A binder for this site on the SCP domain-containing protein from Ideonella sakaiensis faced a mixed chemical problem. An exposed strand edge offered backbone hydrogen bonds and a positive charge, while the loops beside it presented nonpolar side chains to be covered. One small fold, here a 69-residue minibinder, had to suit both surfaces.

Target sequence: MPLAGALLLALAACGSPRAPAVASPGPVPVPGVCPALPAGAQAVVDELNLARAQPQAYAQLVAQHYASLGRDRVFTRGELRVQMTEGRPAVDEAIAYLKRAAPQPPLVADACLSDAAQAHALDLGRGTAVGHVGSDRSQPSERASRRLGRPTACGENLSQGPETARDHVIALIVDDGVASRAHRTNVFGADYRRVGVGLATHPVFRTVNVNLLCRDAML

Starting binder: MYTITFELLSDNELKIKQDPLTIILDVENPKEYIEKVIKSLGMSYTGESSKSEKGLLEIKVTFSDKNLK

Folding the sequences together gives this model.
């Protein structure tokens, strides 16, 4: 007799009373078979692809977004006042980066990557996960690989607070307070071909955006 | 460990920080607001309070990894 936790939802068979457990129940994800993109996910994909395809033109959108940024490093974004860590220097550096960045191939929206990203976005908004580690202790590439049913290498970007796809992508590119600019590096990653997007609400920061940016098979 | 910092800037103005994010909100009852946030995020209050250099009160809330399942 297995211990009580496993027994509550599974039956053992005689003879084999441990007849193979047939999980019947709530939706169990089947690798490679995934729901349609979450609402709003395509807008984030389109915005990522705008930045990747036209980085020099995108510099103007970044400049407009921070037009109200004052010496106190505060700007208004929707109903929120946001205080930047670096402020104008990070914005200016991002604009300079964009003006010399090479265009990158478009990312293809992927329903299974988006399902993985959506689950993590919901966990972040509910406080059942923080950062990149899932509520089940999974890492981003592990979550992507599991939903796709094959090994997949991914970077993950998280952004909280912006209300629009544009504002999310601008924030990831400016990457204020993150000296490595790792989020920007992921946005312009030359090896990425597919993207999953998850979107959820957050009780403090209003929004959560999760982007899984993944390679295709290498050869 | 996951930390959100709440700093009361005035009687009705609250700064909320989770690196690298910082926002400033106008709230009527800061303590009640903080308690609602803690509850809605499933966090355990294990932080401390102190008088901030720029505000009336600073409260830190830490998030135990054991509450992540």
């Amino acid at each position: 007799m297995p211990l009580a936790g496993a027994l509550l939802l599974a039956l053992a068979a005689c003879g084999s009373p441990r007849a193979p457990a047939v999980a019947s129940p709530g939706p169990v994800p089947v690798p490679g078979v995934c729901p349609a993109l979450p609402a709003g996910a395509q807008a984030v994909v389109d915005e990522l692809n705008l930045a990747r395809a036209q980085p020099q033109a995108y510099a103007q959108l970044v400049a407009q977004h921070y037009a109200s940024l004052g010496r106190d490093r505060v700007f208004t974004r929707g109903e929120l006042r946001v205080q930047m860590t670096e402020g104008r220097p990070a914005v200016d550096e991002a604009i300079a980066y964009l003006k010399r960045a090479a265009p990158q191939p478009p990312l293809v929206a992927d329903a299974c990557l988006s399902d993985a990203a959506q689950a993590h976005a919901l966990d972040l908004g509910r406080g059942t996960a923080v950062g990149h580690v899932g509520s089940d202790r999974s890492q981003p590439s592990e979550r992507a690989s599991r939903r796709l049913g094959r090994p997949t290498a991914c970077g993950e970007n998280l952004s909280q607070g912006p209300e629009t796809a544009r504002d999310h992508v601008i924030a990831l590119i400016v990457d204020d307070g993150v000296a490595s600019r790792a989020h920007r590096t992921n946005v312009f990653g030359a090896d990425y071909r597919r993207v999953g997007v998850g979107l959820a609400t957050h009780p403090v920061f209003r929004t959560v955006n999760v982007n899984l940016l993944c390679r295709d098979a290498m050869l | 460990m996951y930390t959100i910092t709440f700093e009361l800037l005035s009687d009705n103005e609250l700064k909320i920080k989770q690196d690298p994010l910082t926002i400033i909100l106008d709230v009527e009852n800061p303590k009640e607001y903080i308690e609602k946030v803690i509850k809605s995020l499933g966090m355990s209050y294990t932080g401390e309070s102190s008088k901030s250099e720029k505000g009336l009160l600073e409260i830190k809330v830490t998030f135990s990894d054991k509450n992540l399942k």

Nothing was measured in a lab; every structure and every outcome came from computational prediction.

At the start, the binder's third strand paired with the target through the backbone, T22 with target Q83 and I24 with target R81. Binder E13 and D26 formed salt bridges to that arginine, and other side chains covered target V130, P203, V204 and F205. Each step mutated the incumbent, the best design so far, and was judged against it.

## Step 1: Y2W and K69Q

Binder Y2, in the first strand, lay against target V130, while the terminal K69 only grazed target T128. Together, Y2W and K69Q were predicted to be neutral, and the incumbent stayed. Tryptophan still covered V130, and Q69 made no lasting contact. Binder L41 left target P203 for G127, and binder M43 reached G127 and T128, a rearrangement with no evident net gain.

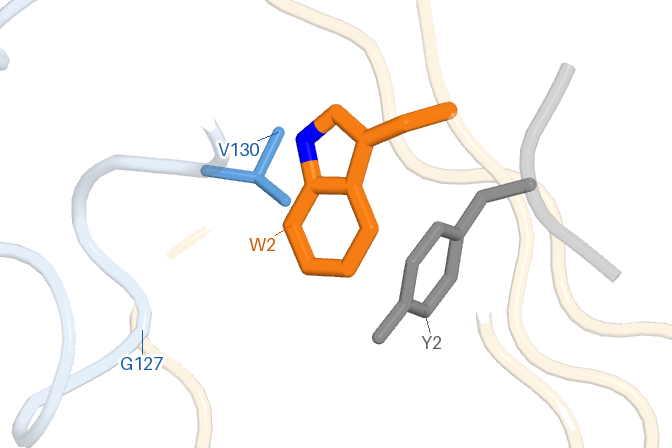
Y2W near target G127 and V130, with the old side chain gray, the new one orange and target residues blue. The close-ups each come from a single predicted structure, whose polar contacts are dashed; some don't hold up in repeat predictions, and the text doesn't count them.

## Step 2: Y2F

Y2F removed only the hydroxyl from the ring on target V130. This too was predicted to be neutral and was not kept. Phenylalanine touched V130 and G131, suggesting that the hydroxyl was dispensable here.

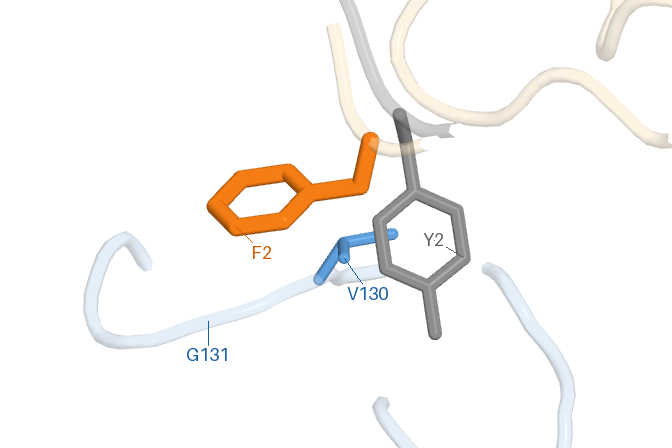
Y2F beside target V130 and G131.

## Step 3: V37I and L41D

In the binder's helix, V37 rested on target V204 and L41 on target P203. The prediction for V37I with L41D was deleterious, and no reliable pose emerged. Burying aspartate against a nonpolar loop would be costly, though the larger isoleucine may also have interfered.

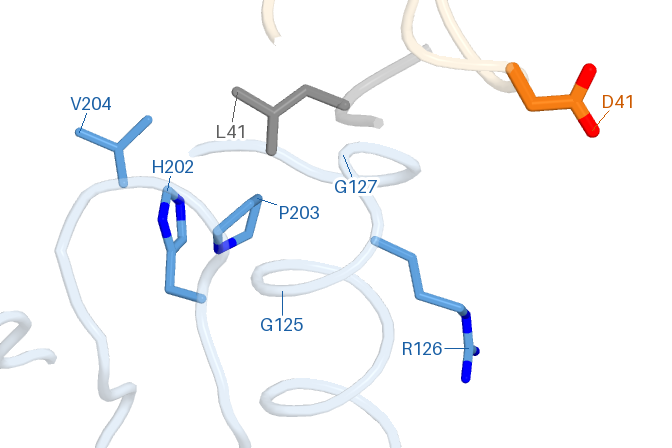
L41D overlaid on the earlier pose, near target G125 to G127 and H202 to V204.

## Step 4: Q18P

Binder Q18, in the second strand, lay against target F205. Q18P was predicted to be deleterious, again without a trustworthy pose. Proline lacks an amide hydrogen and restricts the backbone, so it plausibly distorted the strand.

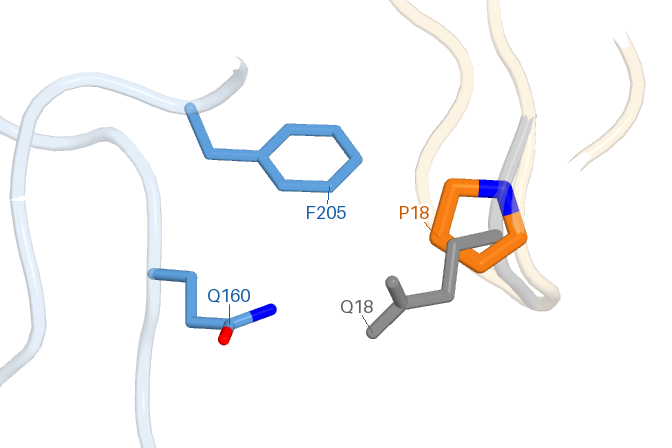
Q18P overlaid on the earlier pose, near target Q160 and F205.

## Step 5: I16L and I24Y

Binder I16 touched target V204, while I24 both hydrogen-bonded to and leaned on target R81. Combining I16L and I24Y was predicted to be strongly deleterious, and the complex could not be placed with confidence. Both mutations removed beta-branched residues, which favor strands, but their effects could not be separated.

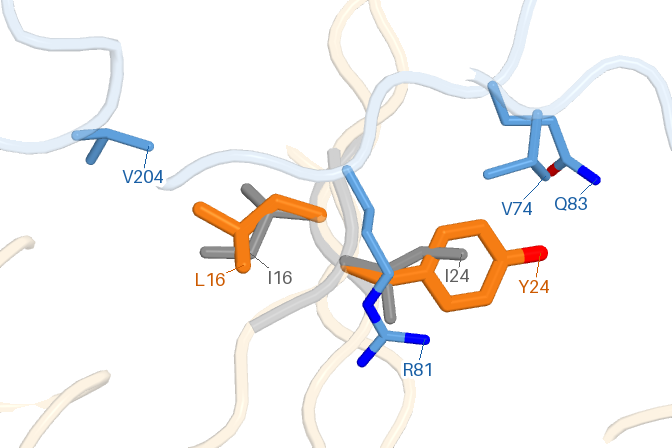
I24Y and I16L overlaid on the earlier pose, with target V74, R81, Q83 and V204.

## Step 6: L41F

L41F put an aromatic ring where the helix's leucine had met target P203. The mutation was predicted to be beneficial, and this design became the incumbent. F41 retained P203 and also reached target R126 and G127, while binder I23 gained target V82 as the pose shifted. The broad nonpolar ring probably bridged two stretches of the target that leucine had not spanned.

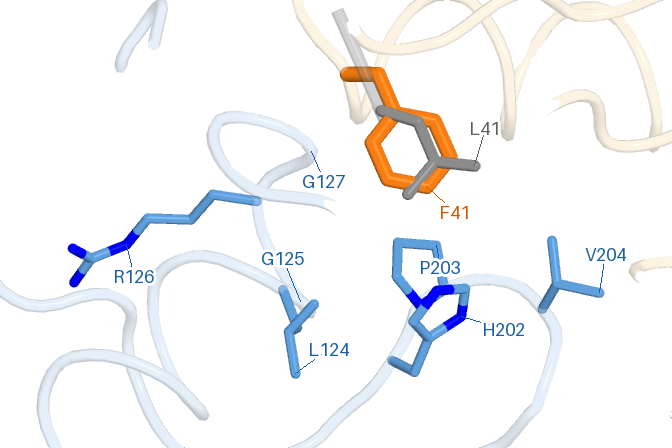
L41F among target L124 to G127 and H202 to V204.

## Step 7: D65G

Binder D65 sat in a loop with no persistent target contact. D65G was predicted to be deleterious and was dropped. Glycine made no contact either, and binder I23 lost target V82. Local contacts did not explain the result; added flexibility was one possibility.

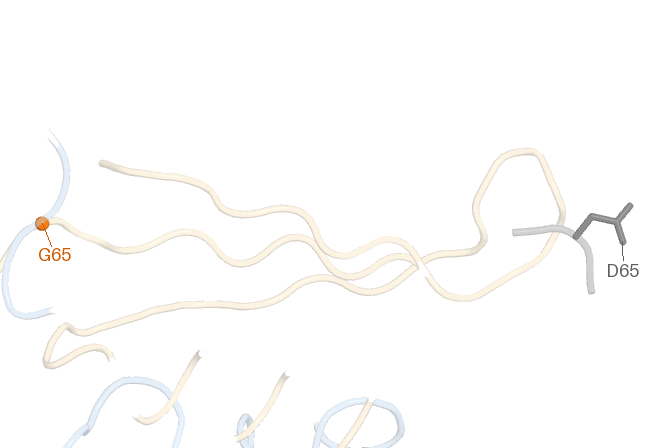
D65G, with the old binder overlaid on the new pose and no target residue close enough to draw.

## Step 8: Y2H and Q18L

In the incumbent, Y2 covered target V130 and G131, and Q18 met target F205. Y2H with Q18L came out as deleterious in the prediction. L18 touched target V204 and F205, but H2 found no stable partner. Binder I23 lost target L80 and V82, and F41 traded target R126 for V204. The smaller, more polar histidine may have covered V130 poorly, although Q18L could also have been responsible.

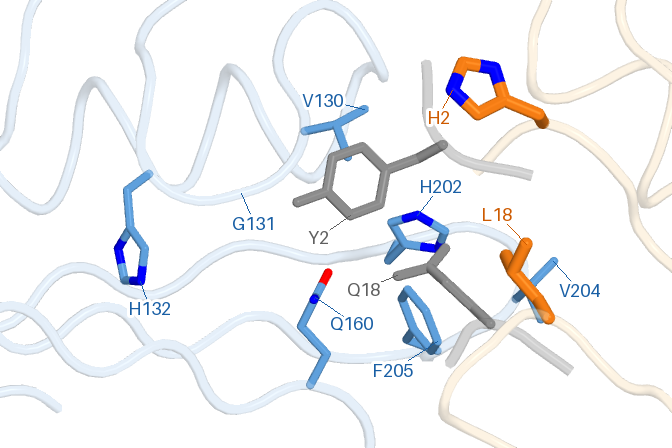
Q18L and Y2H, with target V130 to H132, Q160, H202, V204 and F205.

## Step 9: I4L and S40A

Binder I4, in the first strand, just brushed target H202, and the helical S40 lay on target P203. I4L plus S40A was predicted to be beneficial, giving a new incumbent that also carried F41. L4 reached target F205, and A40 stayed on P203. Binder Y2 gained a hydrogen bond to H202, and M43 met target G127. Leucine may have fitted better, and alanine suits both a helix and a nonpolar neighbor, but neither mutation was tested alone.

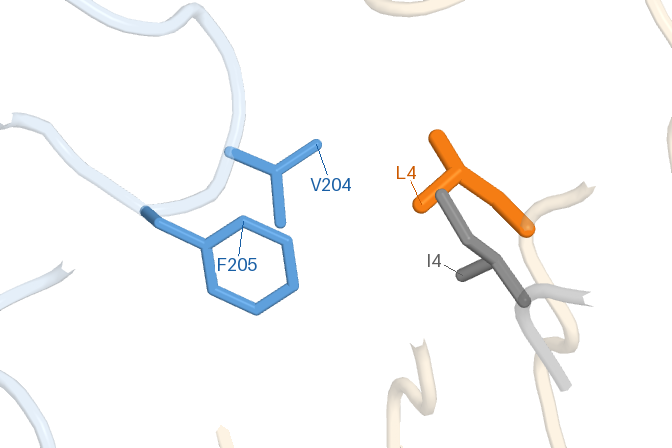
I4L near target V204 and F205, with the old binder overlaid on the new pose.

## Step 10: P20Y and L25S

Binder P20, in a loop, skimmed target T85 and D176 to V178, and L25 lightly touched target E79 to R81 and R206. The pair P20Y and L25S was predicted to be strongly deleterious. Y20 made a backbone hydrogen bond to T85 and lay against target G177, V178 and H183, whereas S25 had no lasting contact. Meanwhile, binder Y2, L4 and F41 lost target H202, F205 and R126, respectively. Reshaping the loop or weakening the strand may have cost more than the new contacts returned.

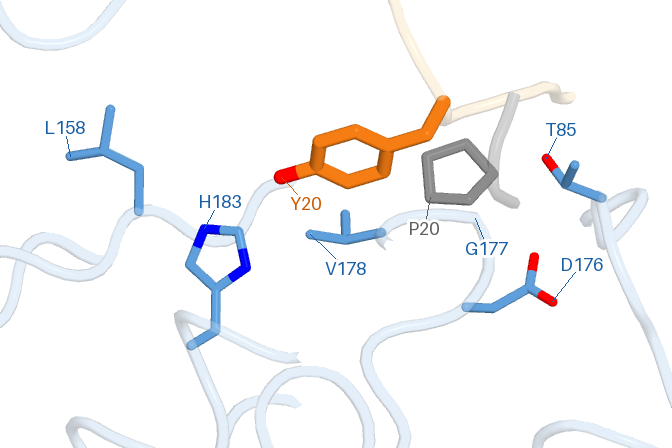
P20Y with target T85, L158, D176 to V178 and H183.

## Step 11: L4I and F41L

L4I and F41L restored two starting residues, replacing the leucine on target F205 and the ring on target R126, G127 and P203. A strongly deleterious effect was predicted. I4 had no steady partner, L41 kept only P203, and binder M43 lost G127. This agreed with the value of F41 in step 6, though L4I may have contributed.

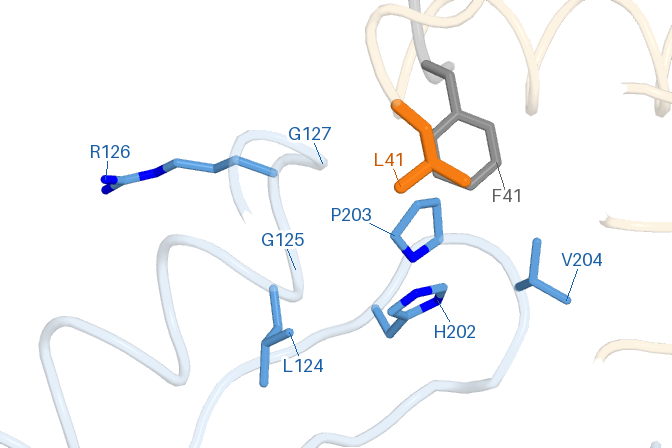
F41L among target L124 to G127 and H202 to V204.

## Step 12: L4I and Q18E

Binder L4 and Q18 both rested on target F205. Mutating them together, as L4I and Q18E, was predicted to be strongly deleterious. I4 merely grazed target V204, while E18 kept F205 and hydrogen-bonded to target Q160. That bond evidently did not make up for the lost leucine contact, a charge beside the aromatic ring, or both.

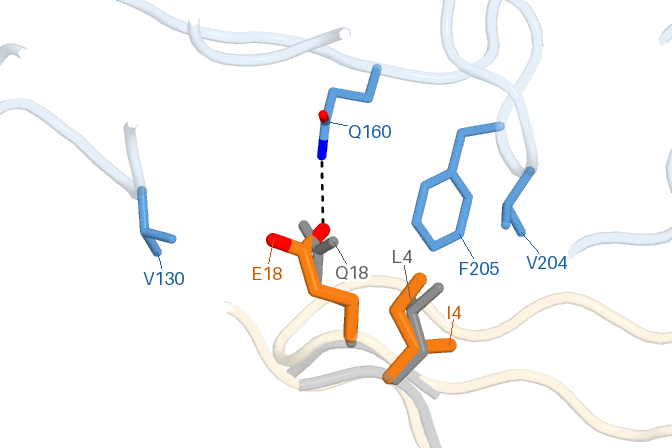
Q18E and L4I with target V130, Q160, V204 and F205, the old binder overlaid on the new pose.

## Step 13: L21F and K69R

Binder L21, in the third strand, lay on target Q160 and F205, and K69 had no regular partner. L21F with K69R was predicted to be deleterious. F21 kept both contacts and added target S159, while R69 remained unengaged. Several contacts formed elsewhere, but binder L4 lost F205, so the larger ring may have disturbed the fit there.

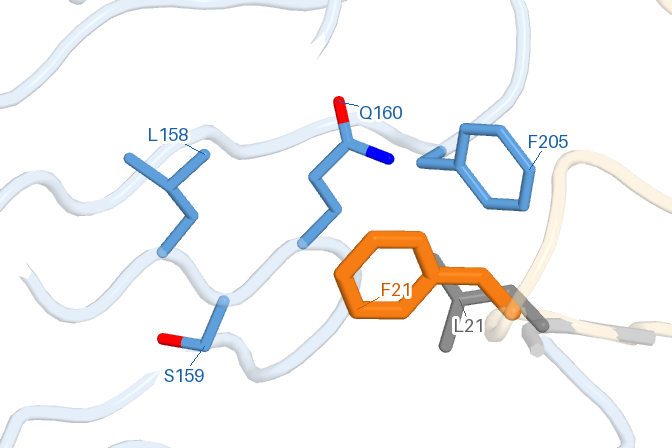
L21F beside target L158, S159, Q160 and F205.

## Step 14: L21F and F41Y

Here L21F, at target Q160 and F205, was joined by F41Y, at target R126, G127 and P203. The prediction was strongly deleterious. Both new rings kept those partners, yet binder Y2, L4 and I23 lost target H202, F205 and V82, respectively. The larger drop than in step 13 hinted that a hydroxyl at position 41 was unwelcome, although it was never tested alone.

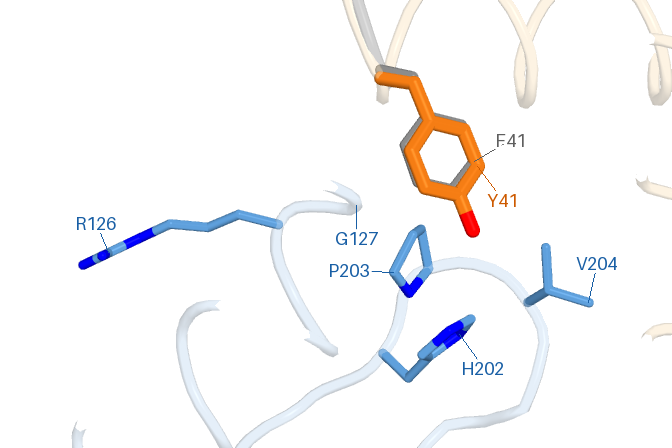
F41Y near target R126, G127 and H202 to V204, with the old binder overlaid on the new pose.

## Step 15: Y33G

Binder Y33, in the helix, made only glancing contact with target P203 and V204. Y33G was predicted to be strongly deleterious. Glycine made no steady contact, binder L4 lost target F205, and I23 lost target V82. Swapping a large ring for a poor helix former probably undermined the structure supporting the interface.

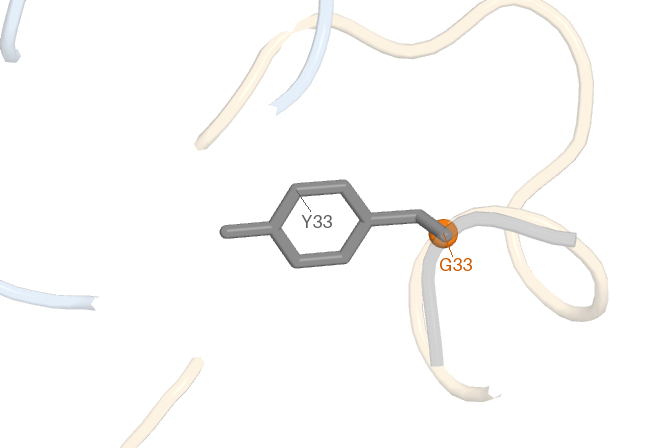
Y33G, with the old binder overlaid on the new pose and no target residue near enough to draw.

## Step 16: K66N

The binder's loop residue K66 had no sustained contact with the target. For K66N, the predicted effect was deleterious, so the step 9 design remained the incumbent. Asparagine was equally unengaged, and although the pose shifted, the contacts offered no explanation.

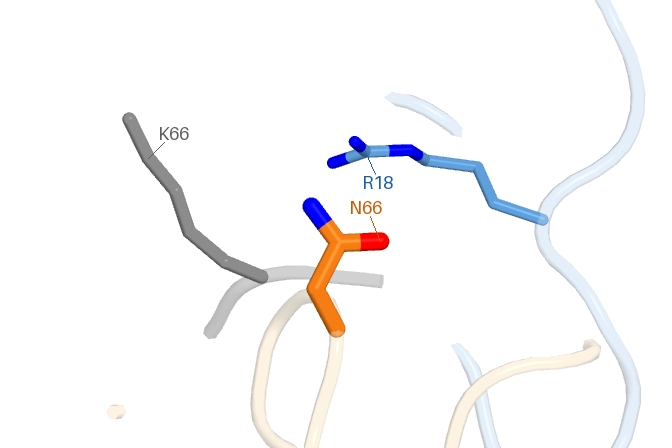
K66N with target R18.

## Step 17: Y2F and I16V

Binder Y2 now covered target V130 and hydrogen-bonded to target H202, while I16 lay on target V204. Y2F with I16V was predicted to be beneficial, and the pair was kept. F2 touched target G127 and V130, and V16 retained V204, although the H202 bond and binder L4's contact with target F205 both disappeared. A smaller, still beta-branched valine may have let the surfaces settle together. Y2F had been neutral in step 2, but in a different background, so the credit could not be assigned.

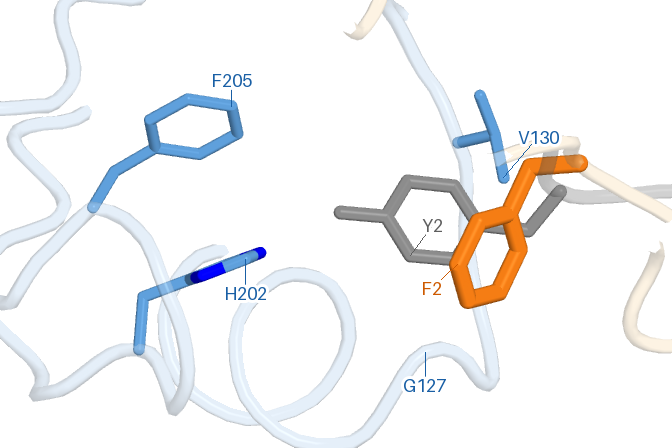
Y2F with target G127, V130, H202 and F205.

## The design and its target

The best design overall came from step 17 and carried Y2F, I4L, I16V, S40A and L41F. Its interface was modelled with confidence and predicted to be far better than the starting one.

Final binder: MFTLTFELLSDNELKVKQDPLTIILDVENPKEYIEKVIKAFGMSYTGESSKSEKGLLEIKVTFSDKNLK

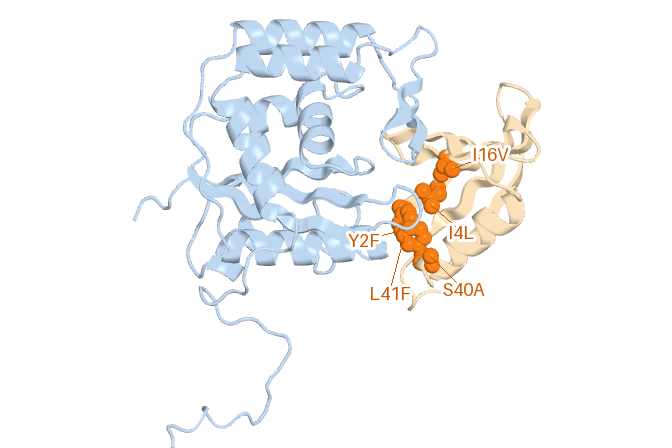
The final complex, with the target pale blue, the binder pale orange and side chains that differ from the start as orange spheres.

The predictions favored a binder that kept its strand pairing, T22 and I24 against target Q83 and R81, with acidic E13 and D26 beside that arginine. Around this, they favored nonpolar cover: binder V16, I23 and V37 on target V204, I23 also on L80 and V82, and L21 and I23 on F205, alongside the uncharged Q18. The clearest single gain was phenylalanine at binder position 41, spanning target R126, G127 and P203. An aromatic ring at position 2 suited target V130. Leucine at 4 and alanine at 40 were favored as a pair, though the leucine's contact with F205 did not last.

The predictions argued against proline at binder position 18, glycine at 33, and even D65G and K66N, which lacked steady target contacts. With less certainty, because these mutations came in pairs, they disfavored charge at 18 or 41, a hydroxyl at 41, histidine at 2 and extra bulk at 20, 21 or 24. New contacts alone were a poor guide, since several variants gained them and still fared worse in the prediction.